The target was an outer membrane protein beta-barrel domain-containing protein from Cytophagales.

Target sequence: MKKILVLLTFVVGLTTTGYSQFIKQGTILGGGSFEFRSHKDGDSDIKRSGVSLMPWAGYLVIDNFVAGALLGVSTGTVKGPSTKFTDTQVMFGPVARYYMDNGLFGHGQFAFGSSKNKQESGGFSSETKSSVSELRLGVGYAARISDTVLFEPVAGFLSESNKDKTSNVKNTESGFFLMAGFTIFFHSTN

Starting minibinder: SEERRRRRALIRRNIKSAELKIDFGEELNKQKPDPDLEELIKNNKEAVEKLEEMLEHEDDEELQEKLDKEYKELVRRNQKLFRKIMRG

Here is the predicted structure of the unmutated complex.
Amino acid sequence: MKKILVLLTFVVGLTTTGYSQFIKQGTILGGGSFEFRSHKDGDSDIKRSGVSLMPWAGYLVIDNFVAGALLGVSTGTVKGPSTKFTDTQVMFGPVARYYMDNGLFGHGQFAFGSSKNKQESGGFSSETKSSVSELRLGVGYAARISDTVLFEPVAGFLSESNKDKTSNVKNTESGFFLMAGFTIFFHSTN
Amino acid sequence: SEERRRRRALIRRNIKSAELKIDFGEELNKQKPDPDLEELIKNNKEAVEKLEEMLEHEDDEELQEKLDKEYKELVRRNQKLFRKIMRG
């Protein structure tokens, strides 16, 4: 237990040095995250699968402050012996970050877009479309893992709104999130 | 009358959507019993009843507003349940 804690402290300490260079005005950032899932629910014939991609790009408009944009694409399926549900979502929107010199940063993102749900059973199907929006606010840490690559866990608060275009029912959900991604940076010198 | 036809078509589409969710819930609940699936089934059955009553009393504007409010609350509950069920 002590040896693991000391190792984690040492790793964090090493990764906090040298961040000032990438937070200079003119730096270009690119990053993202992805997830793939496929599994079966226990001994049942219920199968679940999904894929999610969330690339983003940003620019240091002034020292420490990033402005950018994200694109989110996901699809997921739950399948039984004779039923199937598929959800597909596309979102995009602004991203803003403020990096401190020690690697900590504030993170904000707002995304909006649409989703499509398809339910199939016994040769019948129903499809609904929704407008979606999502706000995420959090704090992250930029752990430098190479000369140009950062590993960035982020934790915070999310709020998601969903409006069914057919029924006009709006639903808002909120909660905490933890996510992580990789970010590549380049100085803009030309 | 065109507006009335469009409203009827929308209500019938919503009934079919709820019926497919009942089928989904019942099939999954047979495979792996889950209180969330039981609630999903119950809520969608209740939603069908509200929608069918809306079709039967198209001329009662006060009843239409009441049923529509109740239906939308069931839809809101189901959206939260369905998200939880989709995650497993």

Every structure and outcome here reflects a computed prediction of the interface, and none was measured at the bench.

## Mutant 1: S17N, E27W, V75M

In the starting binder, E27 on helix 1 hydrogen-bonded to the backbone and side chains of target S82 and T83. Binder S17 grazed target S126, and V75 on helix 3 rested against V169. Together, the substitutions seemed unfavorable to predicted binding and were dropped.

N17 gained a hydrogen bond to target S126, but M75 found no stable partner, and W27 lay against I46, G80 and P81 without the old hydrogen bonds. Losing that polar anchor was probably costly.

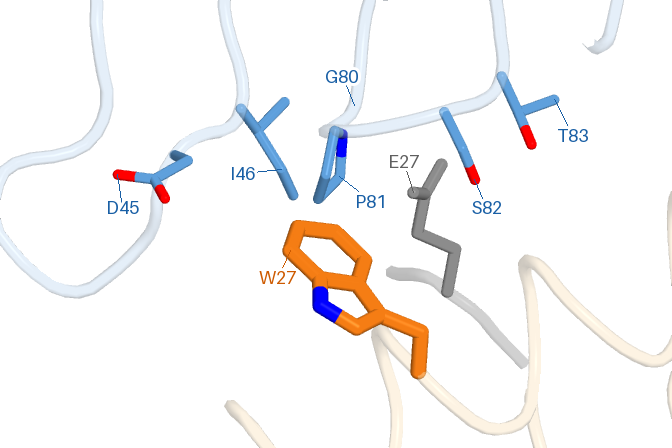
E27W is shown with the old side chain gray, the new one orange and target residues, including I46, P81, S82 and T83, blue. Throughout, dashed lines are the polar contacts of just the one model drawn; the text counts only contacts that most of the models share.

## Mutant 2: K21T, K72I, R83Y

Binder K21 lightly touched target Q119, K72 leaned on V169, and R83 formed salt bridges with E160 and E173. In the model, these substitutions appeared to leave the binder far worse at binding, and none was kept.

The mutant could not be placed reliably on the target. Removing the positive charge opposite the glutamates may have contributed, but there were no trustworthy contacts to inspect.

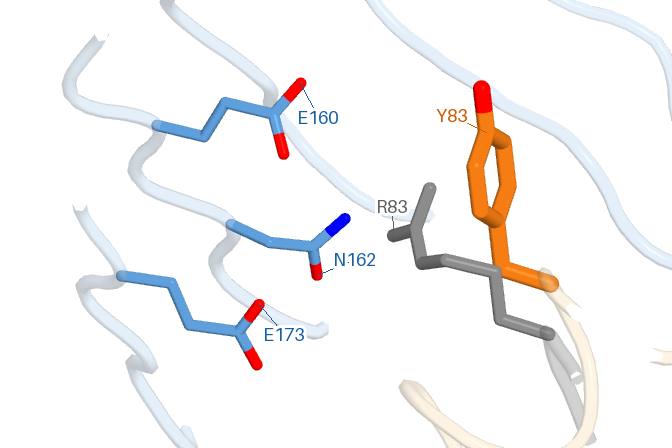
R83Y is shown with target E160, N162 and E173.

## Mutant 3: L20A, K80H

Binder L20 nestled among target Q119, S121, F124, S125 and S126, while K80 lay against N171. With both replaced, the binder was predicted to bind less readily, so the starting sequence remained the working design.

H80 hydrogen-bonded to target E173, but A20 reached only Q119 and F124. Alanine was probably too small to cover this patch of sheet.

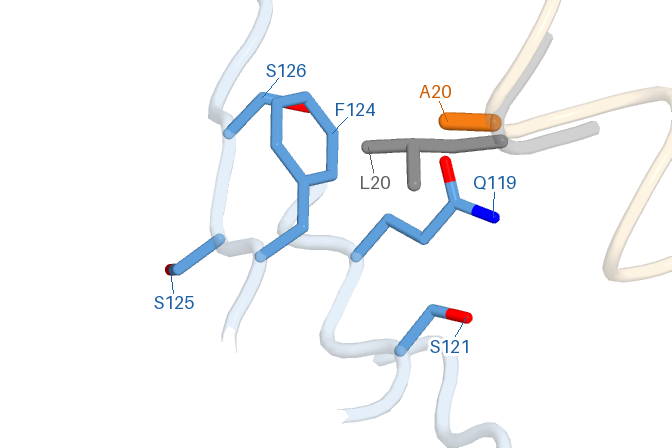
L20A is shown against target Q119, S121 and F124 to S126.

## Mutant 4: L20Q, L28M

Binder L20 covered the patch around target F124, and L28 touched the loop residue I46. The pair of substitutions seemed unfavorable to modelled binding and was set aside.

Q20 kept target Q119 and hydrogen-bonded to S126 but lost the rest of the patch, while M28 reached V78 as well as I46. As with alanine, the likely cost was leucine's broad nonpolar surface, although neither mutant changed position 20 alone.

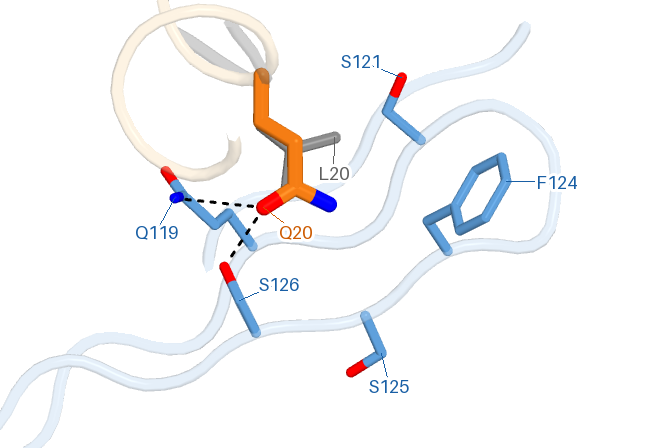
L20Q is shown with target Q119, S121 and F124 to S126.

## Mutant 5: N14H, R83Y, M86F

Binder N14 brushed target T166, and R83 paired with E160 and E173. Binder M86 sat on target V78 and F85, its backbone hydrogen-bonded to R48. The model suggested a poorer binder, and the working design stood.

H14 settled against target T166, and F86 kept the hydrophobic contacts but lost the backbone bond. Y83 only skimmed target E173. A new salt bridge from binder R87 to target D87 apparently did not make up for those lost at position 83.

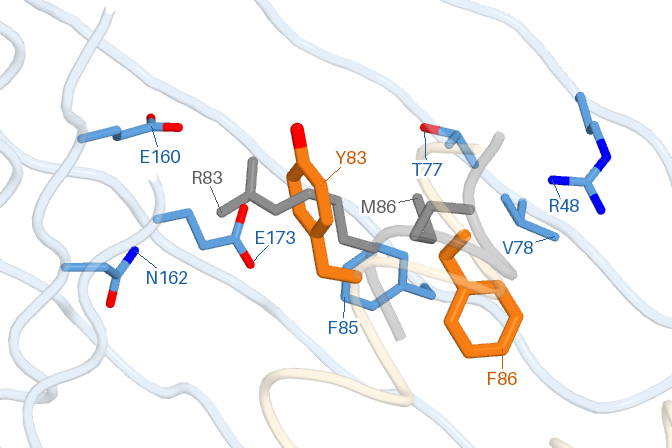
M86F and R83Y are shown with target R48, V78, F85, E160 and E173.

## Mutant 6: F82W, R87Q

Binder F82 rested on target F85, and R87 made glancing contact with R48. After the substitutions, the binder was expected to bind less readily, and neither was retained.

W82 still met target F85, and Q87 grazed R37 and R48. Binder S17 and K21 even gained contacts with target Q119, so the contacts did not explain the decline.

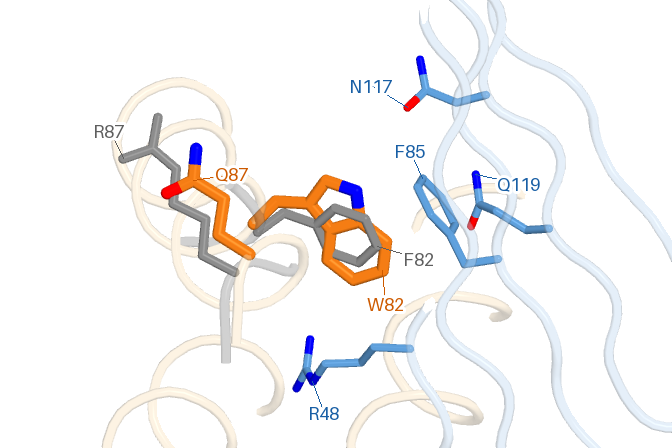
F82W and R87Q are shown with target R48, F85, N117 and Q119.

## Mutant 7: K32L, Q79I

K32, in a binder loop, just reached target I46, while Q79 hydrogen-bonded to N171. Placed in the working design, the substitutions seemed to harm predicted binding and were discarded.

L32 lay against target I46, and I79 against N162 and N171 without the hydrogen bond. Helix 1 gained some contacts, but its L20, F24 and E27 lost their packing against target S126, V78 and P81, respectively. That rearrangement may have outweighed the gains.

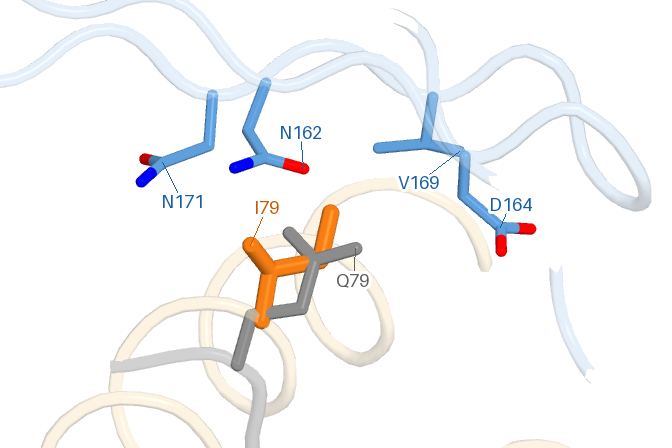
Q79I is shown among target N162, D164, V169 and N171.

## Mutant 8: D23S, R83I, R87P

Binder D23 hydrogen-bonded to target S121, R83 bridged E160 and E173, and R87 brushed R48. In the model, the mutant appeared much worse at binding and was not carried forward.

No dependable binding arrangement emerged. Isoleucine cannot form salt bridges, serine might fall short of target S121, and proline could distort the end of helix 3, but these possible causes could not be separated.

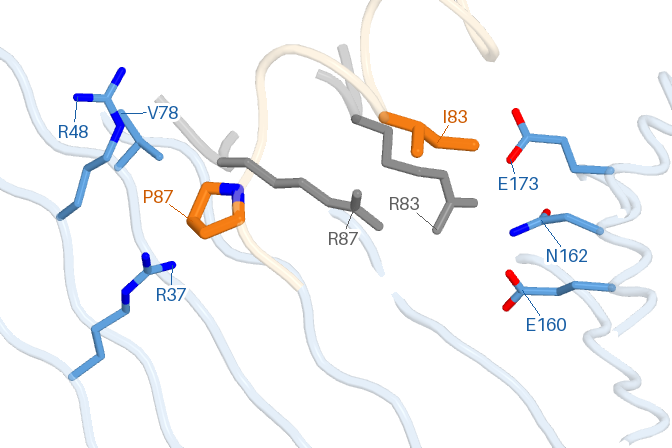
R87P and R83I are shown with target R37, R48, E160 and E173.

## Mutant 9: S17H, E27D

Binder S17 had only marginal contact with target S126, whereas E27 lay against P81 and hydrogen-bonded to S82 and T83. The binder was now predicted to bind more readily, and this mutant became the working design.

D27 preserved the backbone and side-chain hydrogen bonds, and touched target G80 in place of P81. H17 reached target T128, while binder K21 and D23 settled against Q119 and S121. The shorter acid may have let helix 1 sit more snugly, though the histidine could equally have helped.

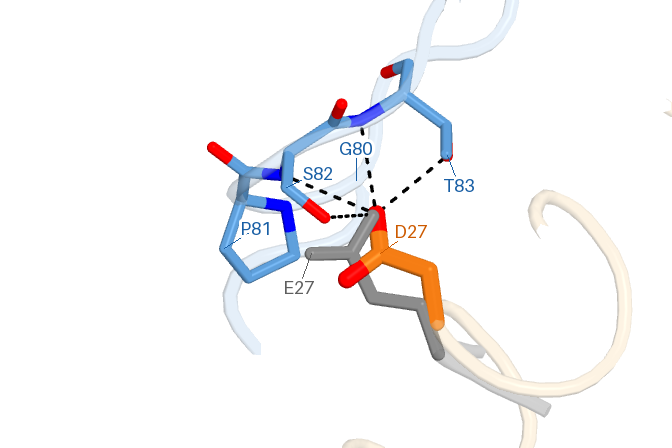
E27D is shown beside target G80, P81, S82 and T83.

## Mutant 10: H17L, D23L, R76V

Binder H17 touched target T128, and D23 hydrogen-bonded to S121. Binder R76 lay along target V169, with a backbone hydrogen bond to N171. The substitutions seemed strongly unfavorable to computed binding and were dropped.

The leucines kept the same neighbors, but the bond to target S121 vanished, and V76 scarcely reached V169 or N171. Losing hydrogen bonds on both helices probably mattered more than a new contact between binder K80 and target E173.

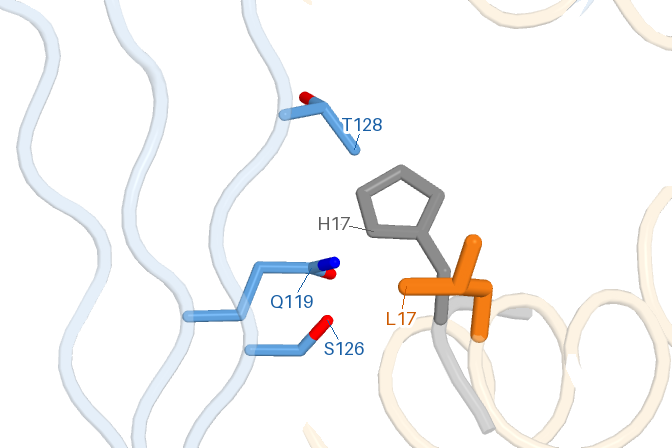
H17L is shown with target Q119, S126 and T128.

## Mutant 11: L28M, F82W

Binder L28 contacted target I46, and F82 contacted F85. In the model, replacing them appeared to weaken binding, so the working design was unchanged.

Both contacts survived, M28 added target V78, and binder K32 formed a salt bridge with D41, while binder Q79 lost its packing against N171. These changes offered no clear explanation. Each substitution had now appeared in two poorer mutants, but never alone.

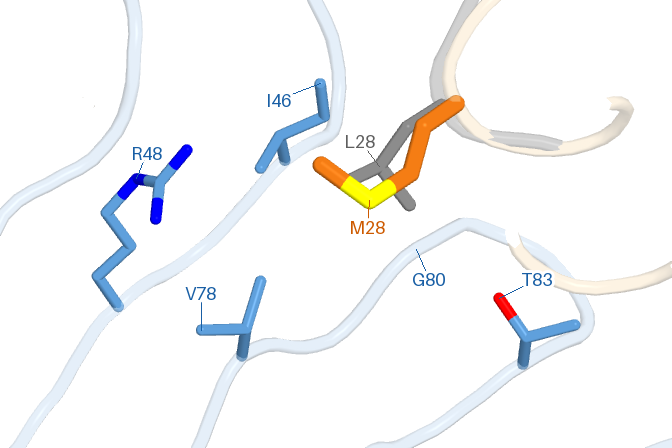
L28M is shown with target I46, R48, V78, G80 and T83.

## Mutant 12: K16F, F82M

Binder K16 had no persistent target contact in the working design, and F82 sat against target F85. With these substitutions, the binder was expected to bind more readily, and both joined the working design.

F16 lay against target F124 and S126, and M82 kept F85. Binder R83 and M86 added packing against target E173 and T77. An aromatic partner for F124 plausibly helped, and flexible methionine may have fitted against F85 more easily than phenylalanine or tryptophan.

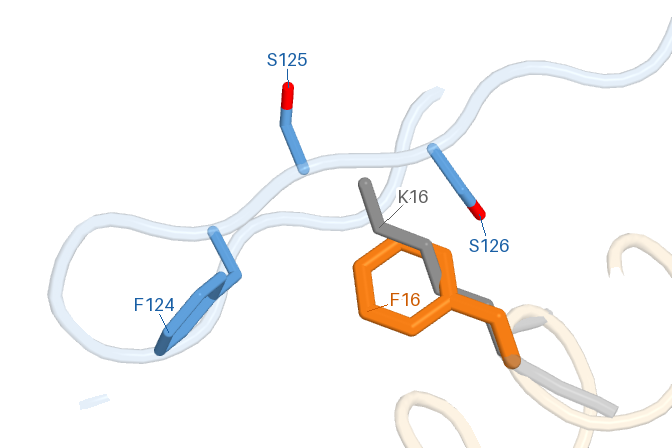
K16F is shown beside target F124, S125 and S126.

## Mutant 13: F16D, F24Y

Binder F16 covered target F124 and S126, while F24 sat among V78, T83 and F85. The pair of substitutions seemed of little consequence for predicted binding and was not adopted.

D16 made no lasting contact, whereas Y24 kept its neighbors and added target Q119. Either gains around the tyrosine offset the loss, or the ring at position 16 mattered less than its contacts suggested.

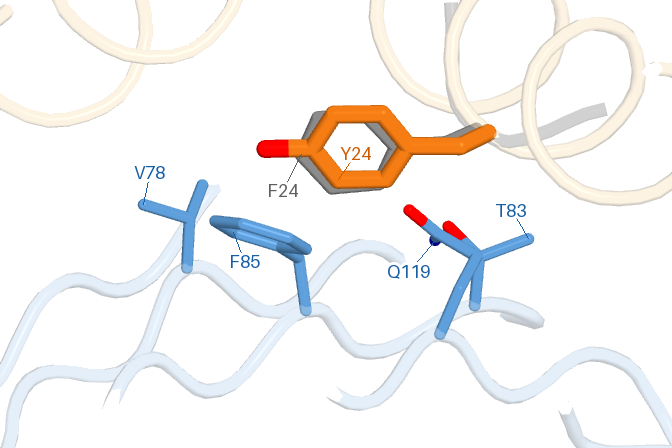
F24Y is shown with target V78, T83, F85 and Q119.

## Mutant 14: D27L, R76M, K80Y

Binder D27 hydrogen-bonded to target S82 and T83, R76 contacted V169 and N171, and K80 also touched N171. The modelled binder appeared far worse at binding, and the working design stayed.

The position of the mutant on the target was uncertain. Like tryptophan earlier, leucine could not be expected to reproduce the acid's hydrogen bonds at position 27, although the helix 3 substitutions may have shared the blame.

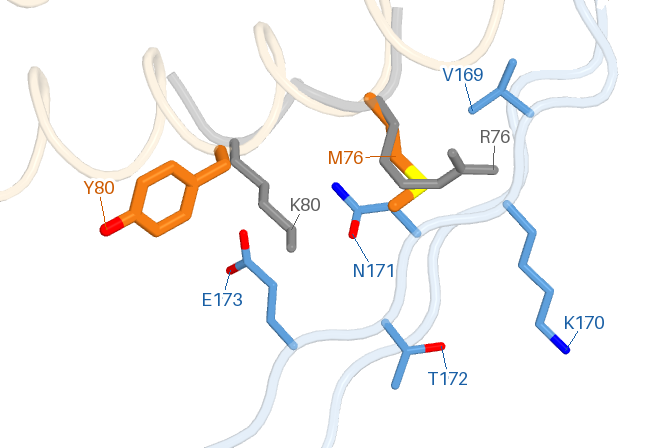
R76M and K80Y are shown near target V169 to E173, with the mutant superimposed on the working design's pose.

## Mutant 15: N14S, Q79M, R83K

Binder N14 grazed target T166, Q79 only skimmed D164, V169 and N171, and R83 formed a salt bridge with E173. The binder was now predicted to bind more readily, and all three substitutions were kept.

M79 fitted against target N162, D164, V169 and N171, and K83 paired with E160. S14 had no regular partner, and binder R76 lost its backbone bond to target N171. Unbranched methionine perhaps followed this surface better than glutamine or isoleucine, while lysine preserved the positive charge.

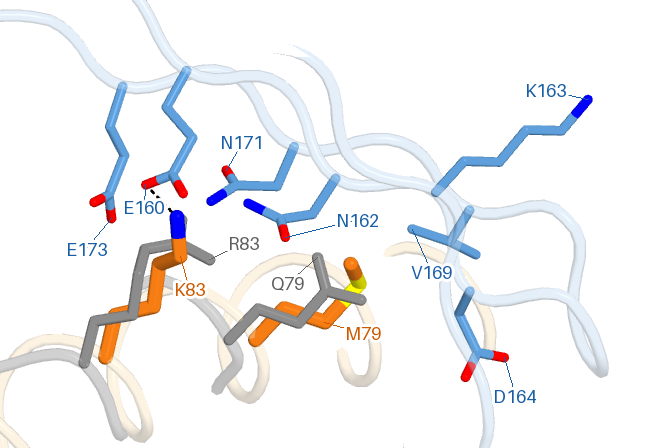
Q79M and R83K are shown with target E160, N162, D164, V169, N171 and E173.

## The final design and what the predictions favored

Mutant 15 was the best overall, with a confidently modelled interface and far better predicted binding than the start. It carried N14S, K16F, S17H, E27D, Q79M, F82M and R83K.

Final sequence: SEERRRRRALIRRSIFHAELKIDFGEDLNKQKPDPDLEELIKNNKEAVEKLEEMLEHEDDEELQEKLDKEYKELVRRNMKLMKKIMRG

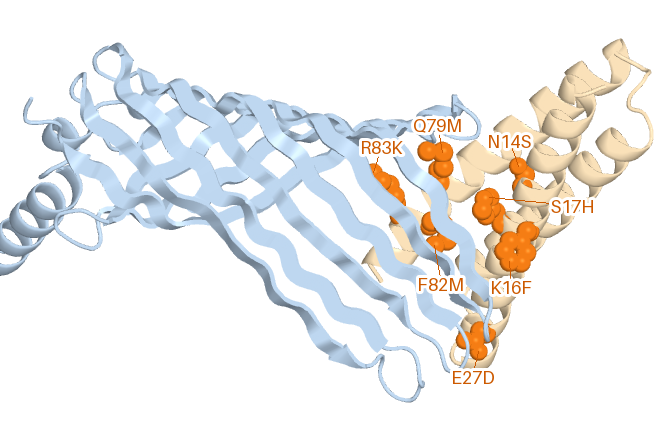
The whole final complex is shown with the target pale blue, the binder pale orange and side chains that differ from the start as orange spheres.

Because substitutions always came in groups, preferences at single positions remained inferences. On binder helix 1, the predictions favored an acid at 27, aspartate in the best design, to hydrogen-bond to target S82 and T83, along with D23 for target S121. They also favored nonpolar cover from binder L20 around target F124, F24 over V78 and F85, and L28 against I46. Binder H17 and F16 extended this face, though F16 may have been dispensable.

On helix 3, they favored a positive charge at 83 facing target E160 or E173, methionine at 79 near N162 and N171, and methionines at 82 and 86 around F85, with binder R76 retained beside V169. They disfavored mutants that removed the charged side chains at binder positions 23, 27, 76 or 83, made position 20 small or polar, or carried M28 or W82.